# Mutating an antibody Fv against gamma-glutamylcyclotransferase

The target is gamma-glutamylcyclotransferase from Pseudomonadota: MIPDTIFVYGTLRRDANSDMHQLLAKYAEFVDDATYQGKLYKVDYYPGAVPSDNPNDVVVQGEVYLLHQAEVALPLLDQYEEFGPEFPDPNEFIRKKQSVLLKNGRTVTAWVYIYNHPTEGLELIESANFIQQPL

The starting Fv, numbered sequentially along each chain, is: VH: QVQLQQSGAELVRAGSSVKMSCKASGYTFTNYAMNWVKQRPGQGLEWIGYILAYDGEASYNEKFKGKTTLTVDRSSSTAYMQLRSLTSEDAAVYFCARPVADDDEGVDITKDSWGQGTTLTVSS VL: DIQMTQTTSSLSASLGDRVTISCRASQDIRYELNWYQQKPDGTVKLLIYYASNLASGVPSRFSGSGSGTDYSLTISNLEHEDIATYFCQQDLSLPRTFGGGTKLEIK

All structures and effects on binding here are computed, not measured.

## 1. What do heavy-chain A33T and E57Q do to the starting design?

The predicted effect is strongly negative, so the starting design remains the reference, the best design so far. In it, heavy-chain Ala33 rests against target Gly105, and heavy-chain Glu57 forms a salt bridge with target Lys103. The mutant cannot be placed reliably. A branched threonine may crowd the glycine, while glutamine gives up the charge pairing; either could be responsible.

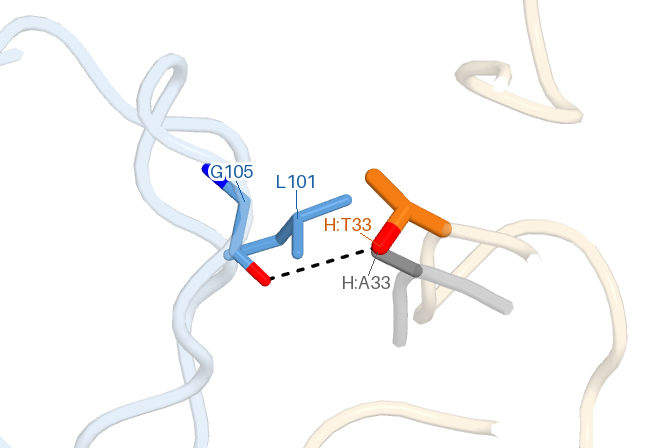
Heavy-chain A33T beside target Leu101 and Gly105, with the old side chain gray, the new one orange and target residues blue. Throughout, dashed lines are the polar contacts of just the one model drawn; only those that persist from model to model count as bonds in the text.

## 2. How do heavy-chain N31V and A33F compare with the reference?

They are predicted to diminish binding sharply and are dropped. No dependable complex emerges. Heavy-chain Asn31 bonds to target Thr107 through its backbone, which valine could also do. Suspicion therefore leans toward the phenylalanine ring, far bulkier than the methyl group that meets target Gly105.

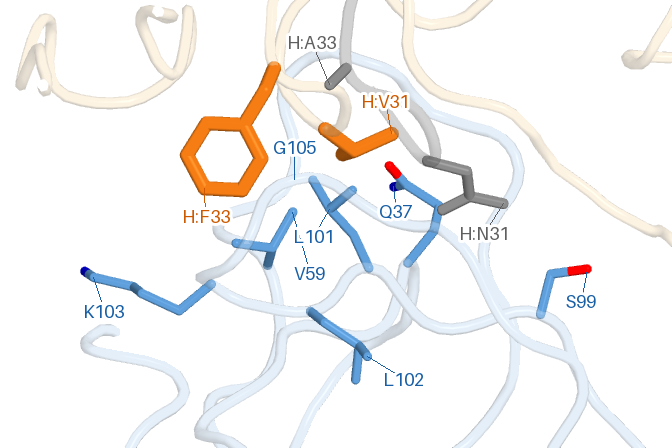
Heavy-chain A33F and N31V near target Gln37, Ser99, Leu101 and Gly105.

## 3. What happens with heavy-chain T30P and Y50K?

The modelled interaction gets much weaker, and the reference stands. Heavy-chain Pro30 touches target Pro55 but loses threonine's hydrogen bond to target Gln37. Heavy-chain Lys50 keeps tyrosine's bond to the target Lys103 backbone and its packing against Asn104 and Gly105. These modest differences hardly explain so large a loss. Proline may strain CDR-H1, or the added positive charge may sit badly near target Lys103.

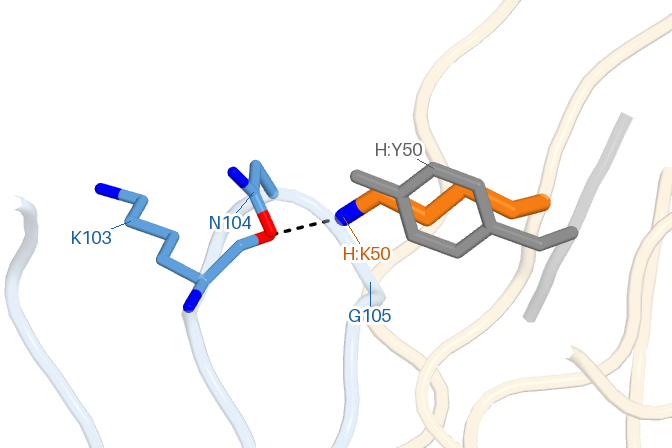
Heavy-chain Y50K beside target Lys103, Asn104 and Gly105.

## 4. Do heavy-chain Y50I and D104E help or hurt?

The pair is expected to hurt and is not kept. Heavy-chain Ile50 still reaches target Gly105, but loses the contact with Asn104 and has no polar group for the Lys103 backbone. In CDR-H3, Glu104 only grazes target Thr109, whereas aspartate forms a salt bridge with target Lys97. Preserving a charge does not guarantee preserving its pairing.

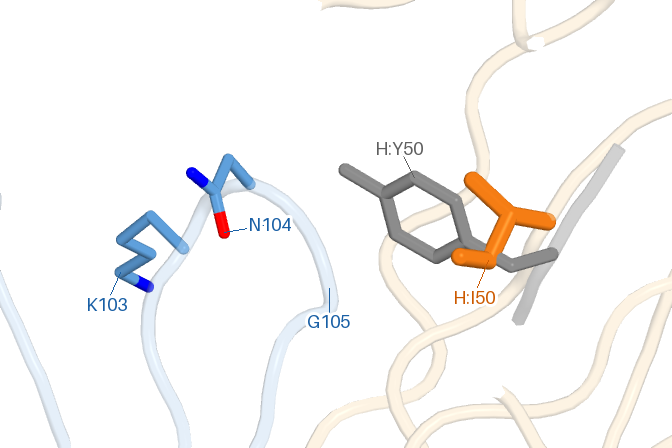
Heavy-chain Y50I with target Lys103, Asn104 and Gly105.

## 5. What follows from heavy-chain L52G with light-chain Y50W?

This variant is expected to be a much weaker binder and is discarded. In the reference, heavy-chain Leu52 meets target Leu101, and light-chain Tyr50 covers target Met1, Ile2 and Pro3. The mutant's position is too uncertain to read contacts from. Glycine removes a hydrophobic side chain, and tryptophan may fit poorly against the target's N-terminus.

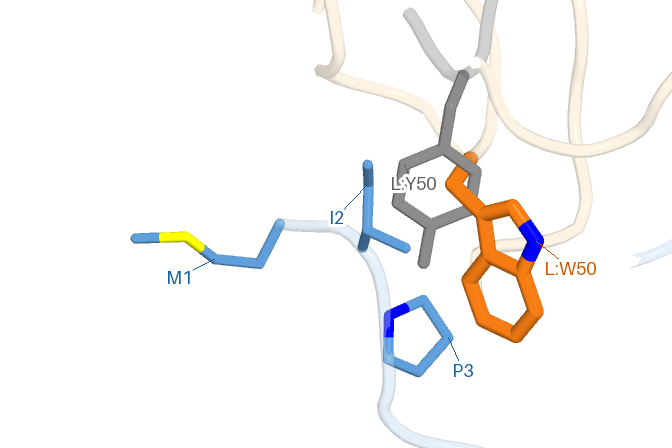
Light-chain Y50W beside target Met1, Ile2 and Pro3.

## 6. How does the reference respond to heavy-chain N31D and light-chain Y50A?

The predicted effect is strongly negative, so neither mutation stays. Heavy-chain Asp31 retains the backbone bond to target Thr107. Light-chain Ala50, however, makes no lasting target contact, and its neighbor Tyr49 lets go of target Ile2. Lost aromatic packing on the hydrophobic N-terminus is a plausible cause, though the new charge could contribute.

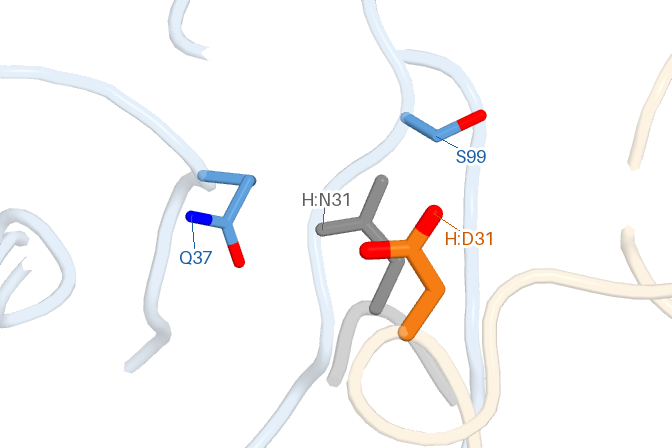
Heavy-chain N31D near target Gln37 and Ser99.

## 7. What is the effect of heavy-chain Y32E with light-chain D91G?

Predicted binding is essentially unchanged, and the reference is retained. Heavy-chain Glu32 only brushes target Leu101 and Thr107, where tyrosine lies against Thr107. Light-chain Gly91 loses both packing and a salt bridge with target Arg106. Meanwhile, heavy-chain Asn31 trades its bond to target Thr107 for contact with Gln37. The lost interactions appear dispensable or compensated.

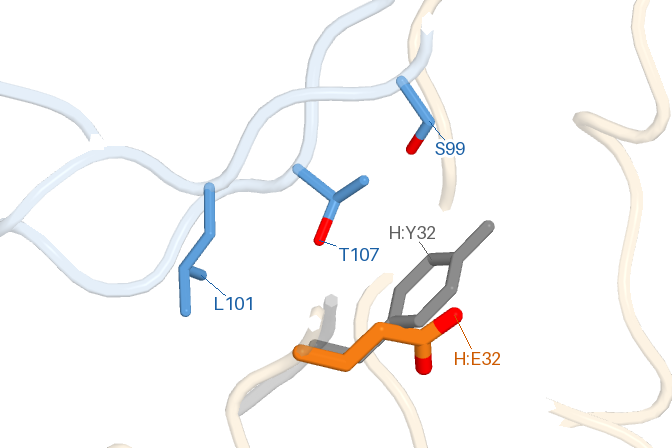
Heavy-chain Y32E with target Ser99, Leu101 and Thr107.

## 8. Where do heavy-chain A33L and D104E lead?

The modelled interaction gets far weaker, and both mutations are dropped. No trustworthy arrangement is found. D104E may again cost the salt bridge to target Lys97, while leucine puts bulk opposite target Gly105. Threonine, phenylalanine and leucine at heavy-chain 33 all accompany the same result, suggesting a tight space, although none is tested alone.

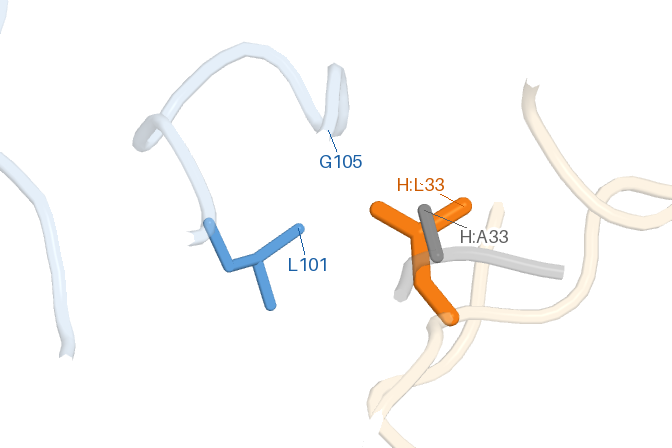
Heavy-chain A33L beside target Leu101 and Gly105.

## 9. What do heavy-chain A101T and light-chain R96H change?

They are predicted to diminish binding greatly, leaving the reference in place. Heavy-chain Ala101 scarcely reaches target Thr107. Light-chain Arg96 bonds to the target Asn104 backbone despite lying near the like-charged target Arg106. Histidine might ease that repulsion yet be too short for the bond, but without a reliable mutant structure this remains a guess.

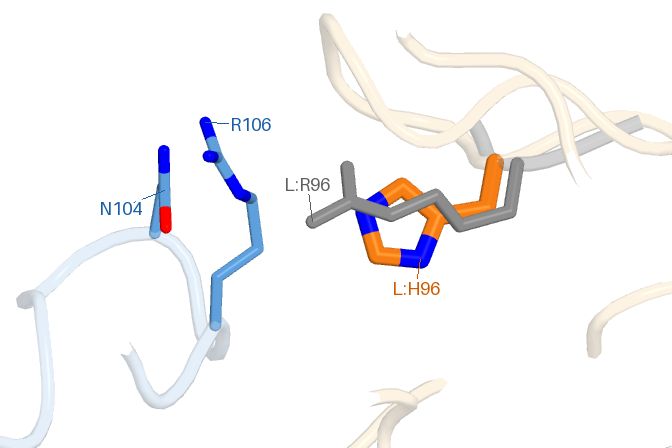
Light-chain R96H near target Asn104 and Arg106.

## 10. How do heavy-chain Y54D and light-chain Y50F fare?

The result is expected to be a weaker binder and is set aside. Heavy-chain Asp54 keeps tyrosine's contact with target Val59, adds Thr35 and Leu101, and hydrogen-bonds to Thr35. Yet light-chain Phe50 holds only target Met1, losing Ile2 and Pro3, and light-chain Tyr49 also loses target Ile2. The looser hold on the N-terminus may outweigh the gains.

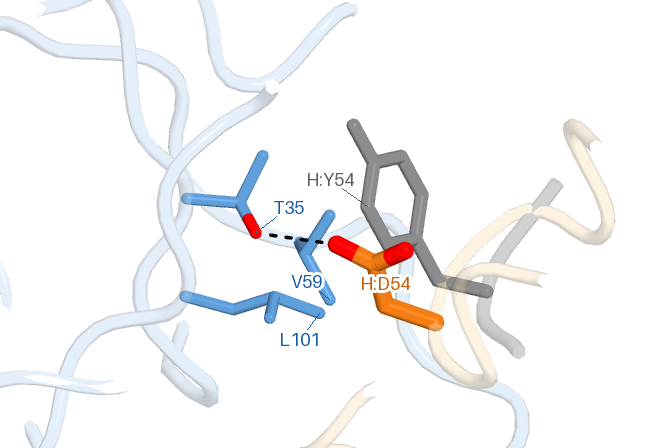
Heavy-chain Y54D with target Thr35, Val59 and Leu101.

## 11. What comes of heavy-chain T28S and Y32F?

The predicted effect is positive, and this variant becomes the reference. Heavy-chain Ser28 touches target Gln37 more lightly than threonine does, while heavy-chain Phe32 lies against target Thr107 just as tyrosine does. The contacts do not explain the gain. Removing a hydroxyl may make the ring easier to bury, but neither mutation can be credited separately.

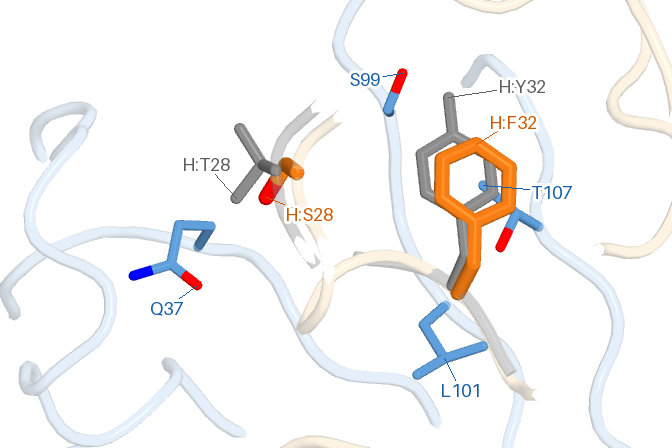
Heavy-chain Y32F and T28S near target Gln37, Ser99, Leu101 and Thr107.

## 12. What happens when heavy-chain T30L and I109S are added?

They are predicted to boost binding, and both join the reference. Where threonine offers a hydrogen bond to target Gln37, heavy-chain Leu30 bonds through its backbone and nestles against target Gln37, Pro55 and Val59, a largely nonpolar patch suited to leucine. Heavy-chain Ser109 gives up isoleucine's contact with target Ser99.

The binder also shifts. Heavy-chain Ser28, Phe29 and Asn31 gain interactions with target Gln37, while heavy-chain Ala33 leaves target Gly105 and heavy-chain Tyr50 loses its bond to target Lys103. Closer engagement by CDR-H1 plausibly outweighs those losses, though either mutation could drive the shift.

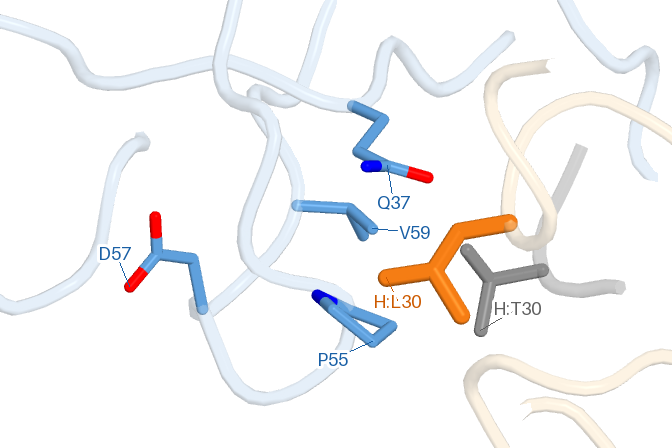
Heavy-chain T30L with target Gln37, Pro55, Asp57 and Val59.

## 13. Do heavy-chain D102N and D108T help or hurt?

They are expected to hurt and are not carried forward. Heavy-chain Asn102 loses the backbone bond to target Thr109 and only skims Ile2 and Thr107. Nearby, heavy-chain Asp103 and Asp104 lose contacts with target Gln98 and Lys97, respectively. Heavy-chain 108 has no stable target contact in either form, so any effect there is probably indirect, through the shape of CDR-H3.

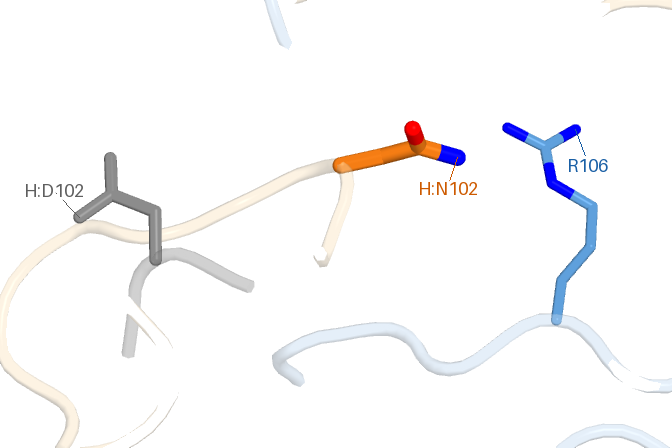
Heavy-chain D102N near target Arg106, with the old binder overlaid on the new pose.

## 14. What if heavy-chain D108T is paired with heavy-chain A101L?

The modelled interaction gets much weaker, so the reference holds. Heavy-chain Leu101 presses against target Thr107 and Val108, whereas alanine just grazes Ser99 and Thr109. The earlier contacts with target Lys103 to Gly105 return, but heavy-chain Ser28 and Phe29 release target Gln37, and heavy-chain Phe32 leaves target Ser99. The added bulk may push the binder back toward its former position.

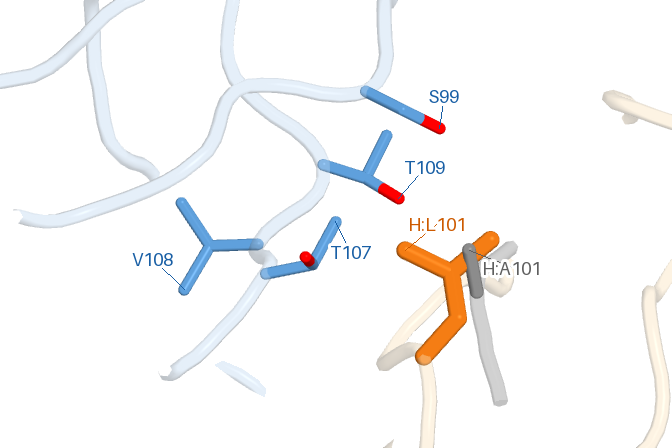
Heavy-chain A101L beside target Ser99, Thr107, Val108 and Thr109.

## 15. How do heavy-chain D102N and V107F fare together?

Their predicted effect is negative, and neither is kept. This time heavy-chain Asn102 preserves the backbone bond to target Thr109 and adds contact with Ile2. Heavy-chain Phe107, like valine, finds no lasting partner, and heavy-chain Glu105 loses packing against target Gln98. Both D102N variants fall behind, hinting that aspartate's charge matters, though the accompanying mutations cloud that inference.

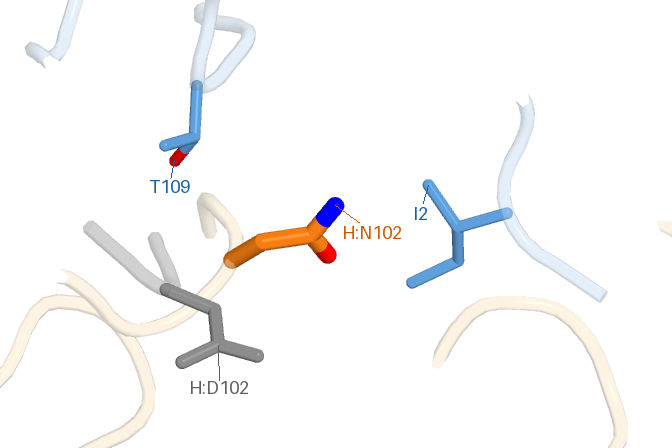
Heavy-chain D102N with target Ile2 and Thr109.

## 16. What results from heavy-chain F32Y and D103Q?

The variant is expected to be a weaker binder, and the reference stays. Heavy-chain Tyr32 keeps the ring's packing and adds a hydrogen bond to target Ser99. Heavy-chain Gln103 abandons aspartate's partners, target Gln98 and Ser99, for Ile2, Pro3 and Thr109, while heavy-chain Asp104 loses its bonds to the target Lys97 backbone. The new contacts apparently fail to make up for pulling CDR-H3 off that strand.

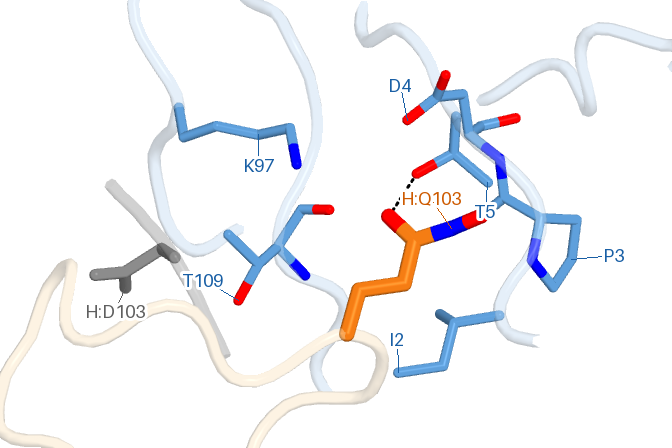
Heavy-chain D103Q near target Ile2, Pro3, Lys97 and Thr109, with the old binder overlaid on the new pose.

## The final design and what the target favors

The best design comes from trial 12 and carries heavy-chain T28S, T30L, Y32F and I109S. It is expected to be a much stronger binder than the start, with a confidently modelled interface.

Its sequence is: VH: QVQLQQSGAELVRAGSSVKMSCKASGYSFLNFAMNWVKQRPGQGLEWIGYILAYDGEASYNEKFKGKTTLTVDRSSSTAYMQLRSLTSEDAAVYFCARPVADDDEGVDSTKDSWGQGTTLTVSS VL: DIQMTQTTSSLSASLGDRVTISCRASQDIRYELNWYQQKPDGTVKLLIYYASNLASGVPSRFSGSGSGTDYSLTISNLEHEDIATYFCQQDLSLPRTFGGGTKLEIK

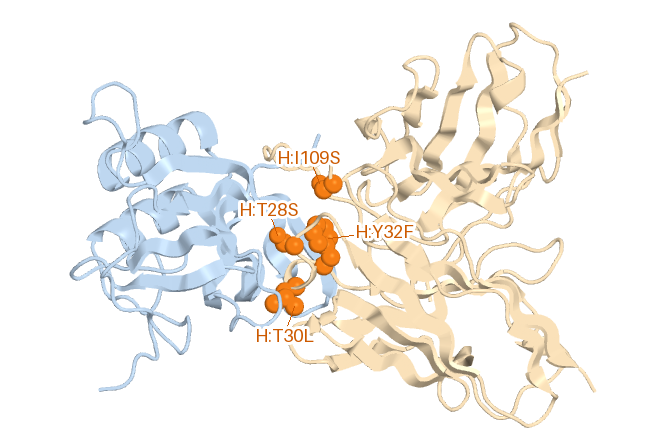
The final complex, with the target pale blue, the binder pale orange and side chains that differ from the start as orange spheres.

Because mutations come in pairs, preferences at single positions are inferences. In the heavy chain, the predictions favor a CDR-H1 that hydrogen-bonds around target Gln37, with hydrophobic Leu30 against target Pro55 and Val59, and aromatic Phe32 against target Ser99 and Thr107. In CDR-H2, they favor keeping Tyr50 beside target Asn104 and Gly105, with Leu52 and Tyr54 covering target Leu101 and Val59. In CDR-H3, they favor the acidic run from Asp102 to Glu105, which engages target Lys96 to Ser99 and Thr109.

In the light chain, the predictions favor aromatic Tyr49 and Tyr50 on the target's N-terminus. Light-chain Glu32 pairs with target Arg106, whereas the salt bridge from light-chain Asp91 seems optional.

The predictions argue against enlarging heavy-chain Ala33 or Ala101, neutralizing heavy-chain Asp102 or Asp103, and replacing Tyr50 in either chain. They also disfavor gaining contacts at the expense of those with target Gln37, Lys97 or the N-terminus.